# Binder design against a DUF3850 domain-containing protein from Megamonas

Target sequence: MFTLNKIKFFCTKKVNDLSKNSINFKLEMNEAIEKFLKEDWGDISKEDFVMNDKALKTGDRIIAKYKCKEYKDIYIIADTVLNNNAYEHASILFVDEY

Starting minibinder sequence: LADEAEALAERAYRRYGALVVALGAPIEFRGEVEGRTAEVTLIRVPAPDAEDPEDPREARILVNVFVEDDRGRVLLVYAVYDVRN

The two are predicted to dock like this:
């Protein structure tokens, strides 16, 4: 099993800018991060949810999506470094930035 | 860069945690990480298992630190501190 506990988060400039200018978005983003770390992949199909659960066993890319009211929905996308059995990096971006 | 940004989040919590609990409003300021400007926010949020989400004694303090790295990416520290502890 690959752990999420070593993740370093990064975000796009647009995500950063909106989080600076909107407390409501900042709360939405942080709620999404909390869900992601609890293995709640958010607003995705059942098939994609199963694929992400399998990715925890294989180290494949995880793609989660979360509804946001302030602007657009966001993805959280995580990747591994093989030697650590861990997802090492996750990017937070708006769905139109993918 | 990430270890130092995490240290900044902990220092921010130690300095402002009690204040943000008392105010119930976010505290935002700029700090510095390895010579780079870091944007820091502390927010009081209800604990997910709180009996009373409005009780400040059952709150959590969310700390975000944003800092641009040398590649132009924005590092985001997500840290959560339980007020009950």
């Amino acid at each position: 099993m690959f752990t999420l506990n070593k993740i370093k988060f990064f975000c796009t400039k647009k995500v950063n800018d909106l989080s600076k200018n909107s407390i409501n978005f900042k709360l939405e983003m942080n709620e999404a991060i909390e869900k992601f770390l609890k293995e709640d992949w958010g607003d995705i199909s059942k098939e994609d949810f199963v694929m992400n659960d399998k990715a925890l066993k294989t180290g494949d890319r995880i793609i989660a999506k979360y509804k946001c009211k302030e602007y657009k929905d966001i993805y959280i996308i995580a990747d591994t470094v093989l030697n650590n059995n861990a997802y090492e990096h996750a990017s937070i971006l708006f769905v139109d930035e993918y | 860069l990430a270890d130092e940004a995490e240290a900044l989040a902990e220092r921010a919590y130690r300095r402002y945690g009690a204040l943000v609990v008392a105010l119930g409003a976010p505290i935002e300021f700029r700090g510095e990480v390895e010579g780079r400007t870091a944007e820091v926010t502390l927010i009081r949020v209800p604990a997910p298992d709180a009996e009373d989400p409005e009780d400040p004694r059952e709150a959590r303090i969310l700390v975000n630190v944003f800092v641009e790295d040398d590649r132009g990416r924005v590092l985001l520290v997500y840290a959560v501190y339980d007020v009950r502890n």

All structures and effects on binding described here come from computational prediction, not from laboratory measurement.

## Y78R

Tyr78, on the binder's fourth strand, lies against Asn30, Ile33 and Leu37 of a target helix. Replacing it with arginine is predicted to be severely damaging. No reliable binding arrangement emerges, so the new contacts are unknown. A flexible, charged side chain is probably a poor substitute for an aromatic ring on this largely nonpolar patch.

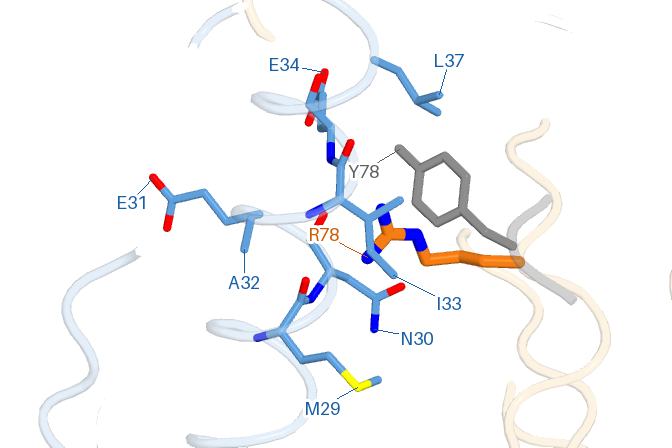
Y78R laid onto the earlier design's pose near Asn30, Ile33 and Leu37, with the old side chain gray, the new one orange and target residues blue. Here and below, any dashes link polar atoms that lie close in one sampled model; the text follows the consensus of the predictions, so the two can differ.

## L75I/L76F

On the same binder strand, Leu75 touches target Phe10, while Leu76 forms a backbone hydrogen bond with target Phe9 and rests against Phe9 and Met29. The pair of replacements is predicted to be damaging. Both positions keep their contacts, and Phe76 also reaches target Ile33 and Ile92. Binder Asp3 gains a salt bridge with target Lys8, and binder Phe66 meets target Ser19. These additions do not explain the setback, and neither replacement is isolated.

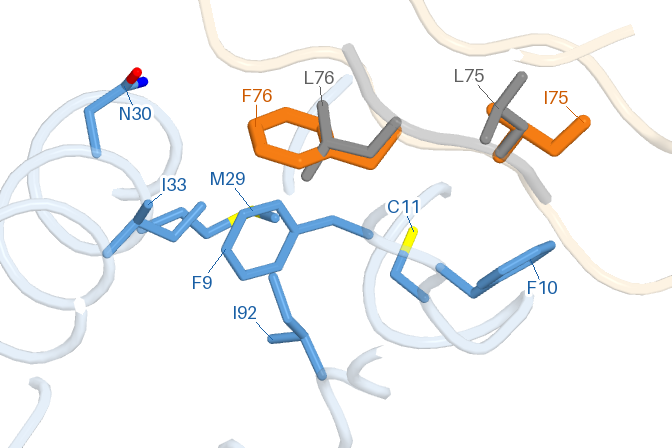
L75I/L76F with target Phe9, Phe10, Met29, Ile33 and Ile92.

## N64R

Asn64, on the binder's third strand, hydrogen-bonds to target Asn30. Arginine here is predicted to be highly damaging, and the complex cannot be modelled with confidence. The site may need a short polar group at just the right distance from Asn30, which the much longer arginine would struggle to supply.

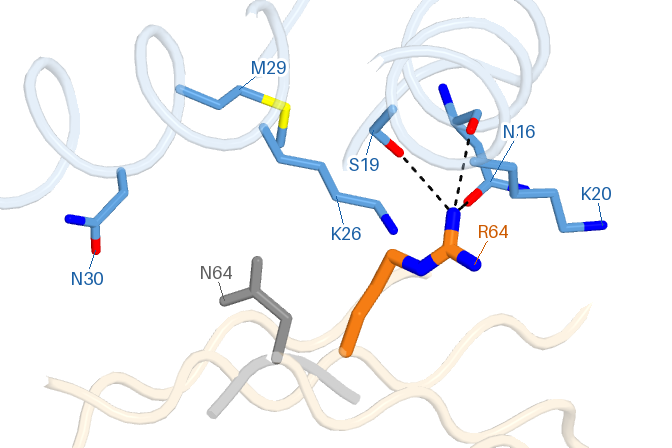
N64R with target Lys26, Met29 and Asn30.

## I43V/L76G

Ile43, on the binder's second strand, sits against target Ile23, Lys26 and Leu27, and binder Leu76 contacts target Phe9 and Met29. Shrinking both is predicted to be severely damaging, leaving no dependable model of the complex. Each replacement removes nonpolar surface, and glycine may also loosen the strand that pairs with the target. Their shares of the loss cannot be separated.

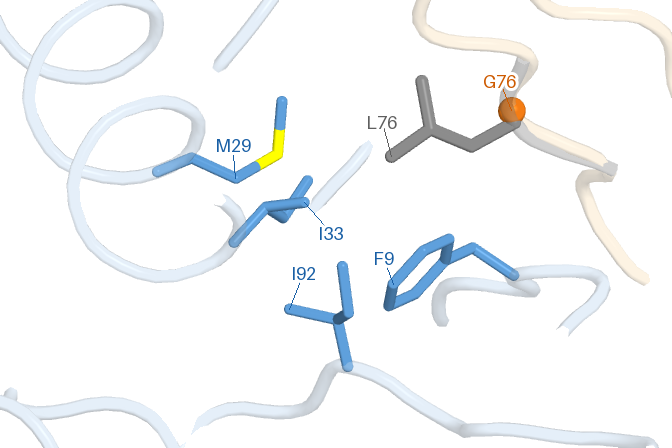
L76G laid onto the earlier design's pose, near target Phe9, Met29, Ile33 and Ile92.

## E39N/L76F

Glu39, on the binder's second strand, only grazes target Lys20. This candidate makes it asparagine and again puts phenylalanine in place of Leu76, beside target Phe9 and Met29. The combination is predicted to be damaging. Asn39 stays marginal, while Phe76 keeps leucine's contacts and adds target Ile33; binder Phe66 again meets target Ser19. Both Phe76 candidates fall behind, which suggests that the ring fits poorly, although it is never tested alone.

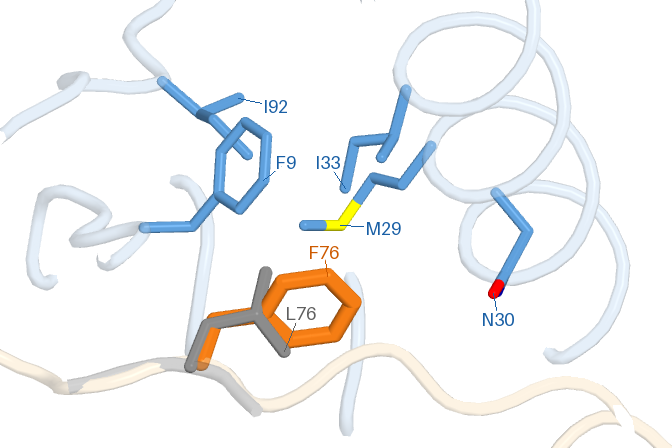
L76F with target Phe9, Met29 and Ile33.

## L76A

Here binder Leu76, the neighbor of target Phe9 and Met29, is replaced on its own. Alanine is predicted to be damaging. The backbone hydrogen bond and the contact with Phe9 survive, but Met29 is out of reach, and binder Tyr78 loses target Leu37. Strand pairing alone seems insufficient: leucine probably fills a space that alanine leaves empty and phenylalanine may crowd.

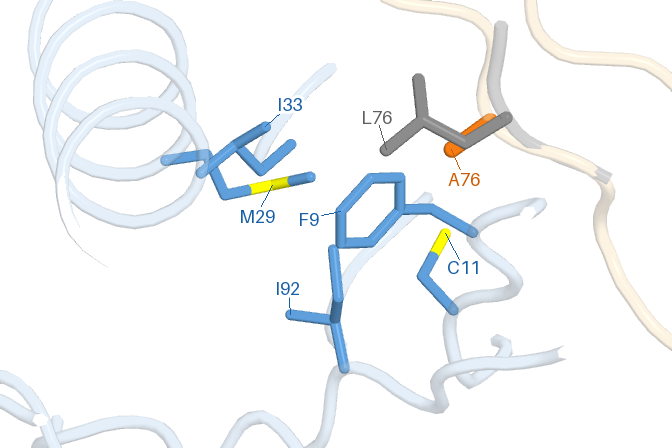
L76A with target Phe9 and Met29.

## I43Y/N64T

Binder Ile43 covers target Ile23, Lys26 and Leu27, and binder Asn64 hydrogen-bonds to target Asn30. Changing them to tyrosine and threonine is predicted to be very damaging. The model finds no convincing placement for this binder. Tyrosine could be too bulky, or threonine too short to reach Asn30, and either might account for the result.

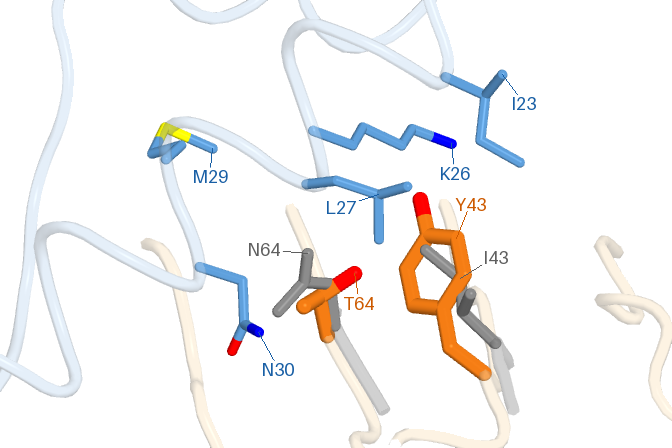
I43Y/N64T with target Ile23, Lys26, Leu27 and Asn30.

## A2K

Ala2, at the start of the binder's first helix, touches target Lys8. A lysine in its place is predicted to be damaging, and the starting sequence remains the best design so far. Lys2 still touches Lys8, so no lost contact explains the outcome. Repulsion between the neighboring positive charges is a plausible cause.

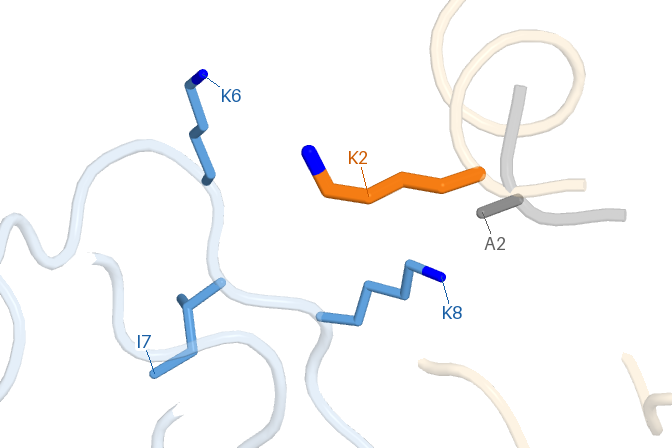
A2K with target Lys6, Ile7 and Lys8.

## Y13F

Tyr13, also in the binder's first helix, has no consistent contact with the target. Removing its hydroxyl group is predicted to be tolerated, with no clear change, and the replacement is not kept. Phe13 likewise makes no lasting contact, as might be expected of a conservative change away from the interface.

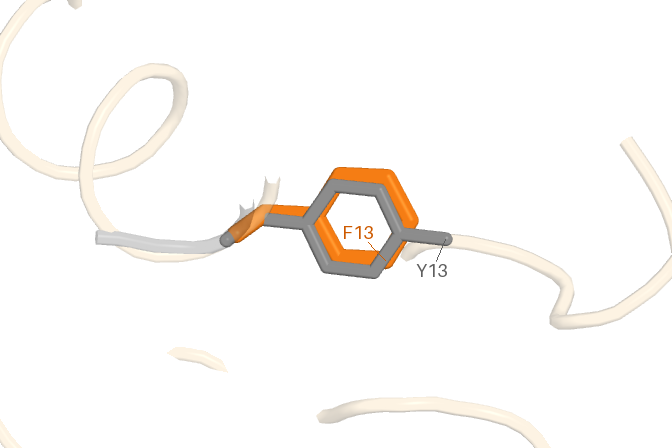
Y13F, with no target residue close enough to be drawn.

## L62W

Leu62, on the binder's third strand, rests against target Asn30. Tryptophan at this position is predicted to be advantageous, and the candidate becomes the best design so far. Trp62 keeps Asn30 and extends to target Leu27 and Glu31. Its broad ring probably covers helix surface that leucine leaves exposed, including the nonpolar side chain of Leu27. Later candidates all carry it.

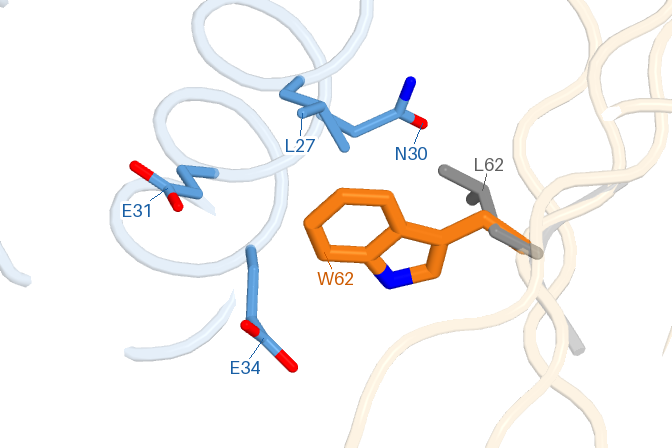
L62W with target Leu27, Asn30, Glu31 and Glu34.

## F66H/D69E

In the best design so far, Phe66 on the third strand contacts target Cys11, Asn16, Ser19 and Met29, while binder Asp69 brushes target Phe10. Histidine and glutamate at these positions are predicted to be tolerated, but bring no clear gain and are not kept.

His66 trades the broad packing for a hydrogen bond to Asn16, and Glu69 settles against Phe10. Target Lys26 loses its salt bridge with binder Glu28 and its hydrogen bond with binder Thr41. The gains and losses may roughly cancel.

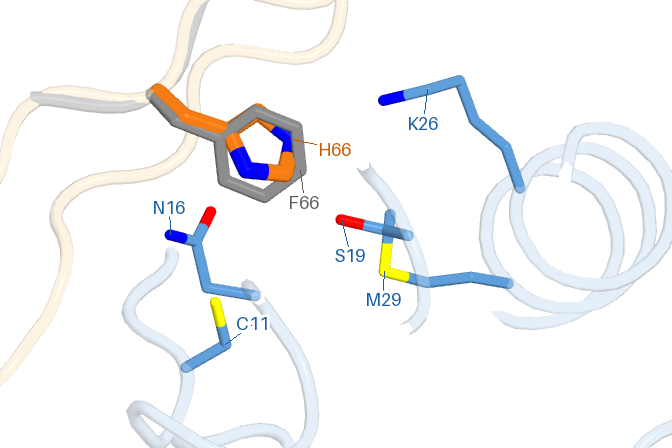
F66H with target Cys11, Asn16, Ser19 and Met29.

## I43E

Binder Ile43, lying against target Ile23, Lys26 and Leu27, now becomes glutamate. This is predicted to be severely damaging. Glu43 retains only Ile23, and the salt bridge from binder Glu28 to target Lys26 disappears. Although a lysine is close, the acid does not pair with it. The position seems to need nonpolar contact with the hydrocarbon part of Lys26 and its neighbors.

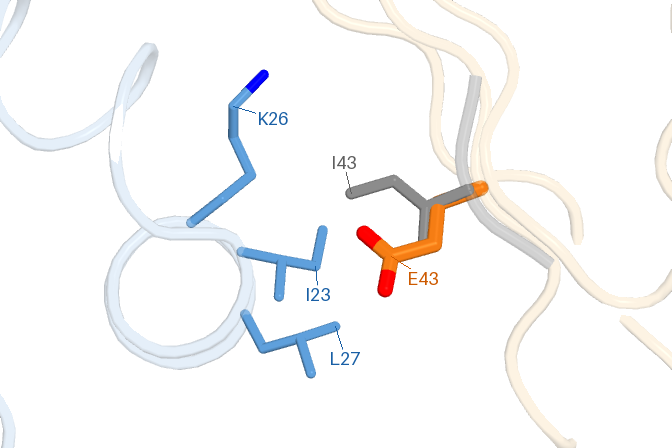
I43E with target Ile23, Lys26 and Leu27.

## E39Q/R60G

Binder Glu39 lies against target Lys20 in the best design so far, and Arg60, on the third strand, forms a salt bridge with target Glu34. Replacing both is predicted to be damaging. Neither Gln39 nor Gly60 keeps a stable contact with the target. Losing the salt bridge is a likely contributor, but so are the lost Lys20 contact and the flexibility that glycine brings to a strand.

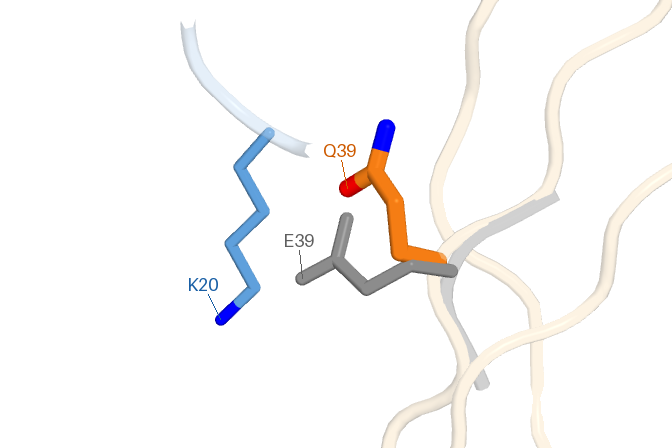
E39Q with target Lys20.

## P26A/E39N

Pro26, in a binder loop, contacts target Ile23, and binder Glu39 contacts target Lys20. Together, alanine and asparagine are predicted to be advantageous. This candidate becomes the best design so far, carrying both replacements forward alongside L62W.

Asn39 stays against Lys20, while Ala26 only skims Ile23. Binder Thr41 loses its hydrogen bond to target Lys26, and binder Ile43 loses Ile23. The contacts therefore do not explain the gain. Removing proline might let the loop relax, but neither replacement can take the credit alone, and E39N also appears in the earlier unsuccessful pairing with L76F.

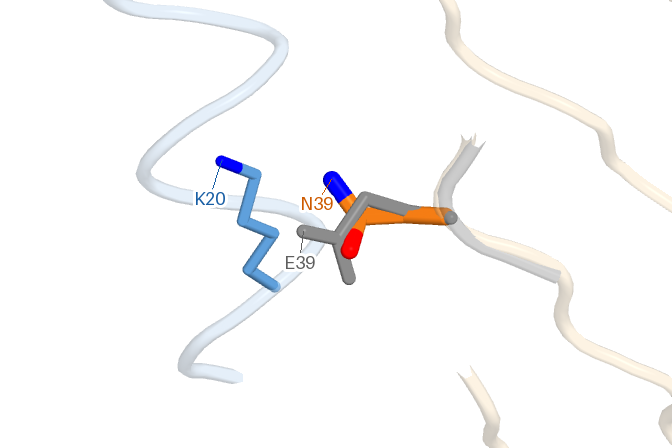
E39N with target Lys20.

## Y78N/D82E

Binder Tyr78 spans target Asn30, Ile33 and Leu37, whereas Asp82, further along the fourth strand, makes no regular target contact. This pair of replacements is predicted to be highly damaging. Asn78 hydrogen-bonds to Asn30 and still touches Ile33, but loses Leu37; Glu82 remains out of contact. Binder Thr41 regains its hydrogen bond to target Lys26, and binder Trp62 now touches and hydrogen-bonds to target Glu34. These polar gains apparently cannot make up for the missing ring.

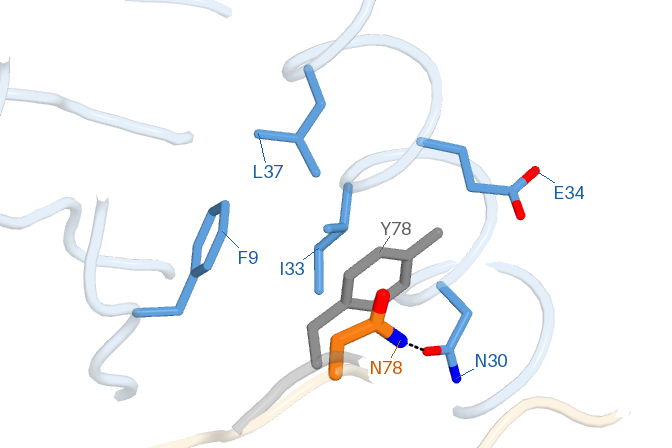
Y78N with target Asn30, Ile33, Glu34 and Leu37.

## R73E/Y78N

Arg73, on the binder's fourth strand, leans on target Phe10. It becomes glutamate, while binder Tyr78, over target Asn30, Ile33 and Leu37, again becomes asparagine. The outcome is predicted to be severely damaging.

Glu73 hardly reaches Phe10, and Asn78 again bonds to Asn30 and touches Ile33 without reaching Leu37. Binder Asn39 loses target Lys20. Binder Thr41 and Trp62 gain hydrogen bonds to target Lys26 and Glu34, respectively, and binder Ile43 recovers target Ile23. R73E may contribute, but every candidate lacking Tyr78 fares very poorly, which points to the loss of the ring as a common cause.

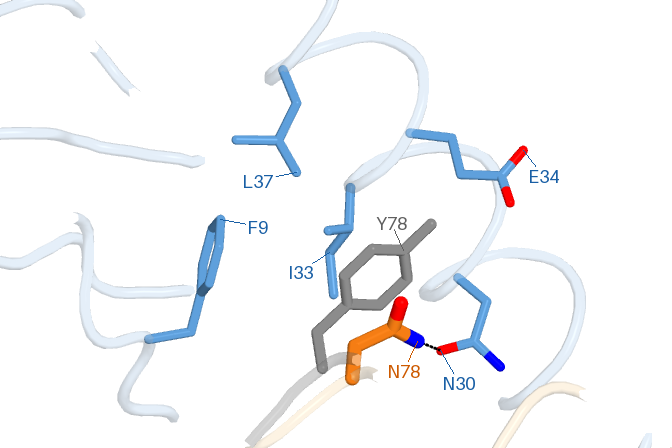
Y78N with target Phe9, Asn30, Ile33 and Leu37.

## N39D

Binder Asn39 rests against target Lys20. Aspartate, similar in shape but negatively charged, is predicted to be tolerated, with no clear improvement, so Asn39 stays. Asp39 forms a salt bridge with Lys20, binder Thr41 regains its hydrogen bond to target Lys26, and binder Ile43 recovers target Ile23 and Leu27. The extra contacts bring no evident benefit, perhaps because a surface salt bridge does little more than replace interactions with water.

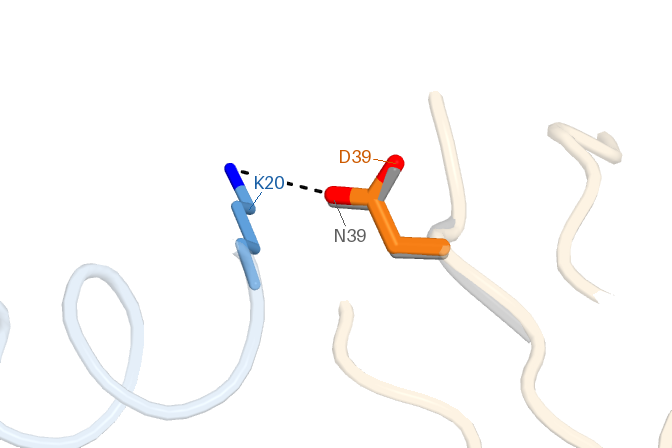
N39D with target Lys20.

## The final design and what the target favors

The best design overall carries P26A, E39N and L62W. It is predicted to bind better than the starting design, and its interface is modelled with confidence.

Final sequence: LADEAEALAERAYRRYGALVVALGAAIEFRGEVEGRTANVTLIRVPAPDAEDPEDPREARIWVNVFVEDDRGRVLLVYAVYDVRN

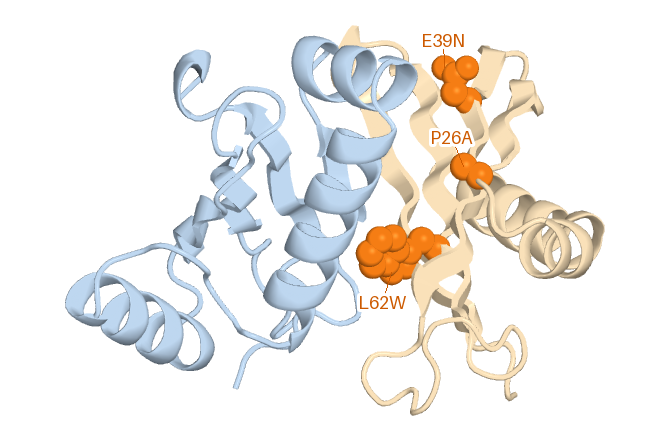
The final complex, with the target pale blue, the binder pale orange and the side chains that differ from the start shown as orange spheres.

The predictions favor a binder that pairs with the target's strand and covers the adjacent helix with well-fitted nonpolar side chains. Binder Val74 and Leu76 make the backbone hydrogen bonds to target Cys11 and Phe9, while binder Arg73 and Leu75 lie against target Phe10. Leucine is the best residue tried at position 76, where it also reaches target Met29.

Along that helix, the predictions favor large aromatic residues: binder Tyr78 over target Asn30, Ile33 and Leu37, and binder Trp62 over target Leu27, Asn30 and Glu31. They also favor keeping nonpolar Ile43 beside target Lys26 and the short polar Asn64 bonded to target Asn30. Binder Arg60 appears worth keeping opposite target Glu34, though that evidence comes from a double replacement. There is more freedom at binder position 13, at 39, where asparagine and aspartate perform alike, and at 66, where histidine is tolerated alongside D69E.

The predictions argue against arginine at binder positions 64 and 78, asparagine at 78, glutamate at 43, lysine at 2 beside target Lys8, and shrinking Leu76 or, less certainly, enlarging it. Added hydrogen bonds and salt bridges should not be counted on to compensate for lost packing at Tyr78.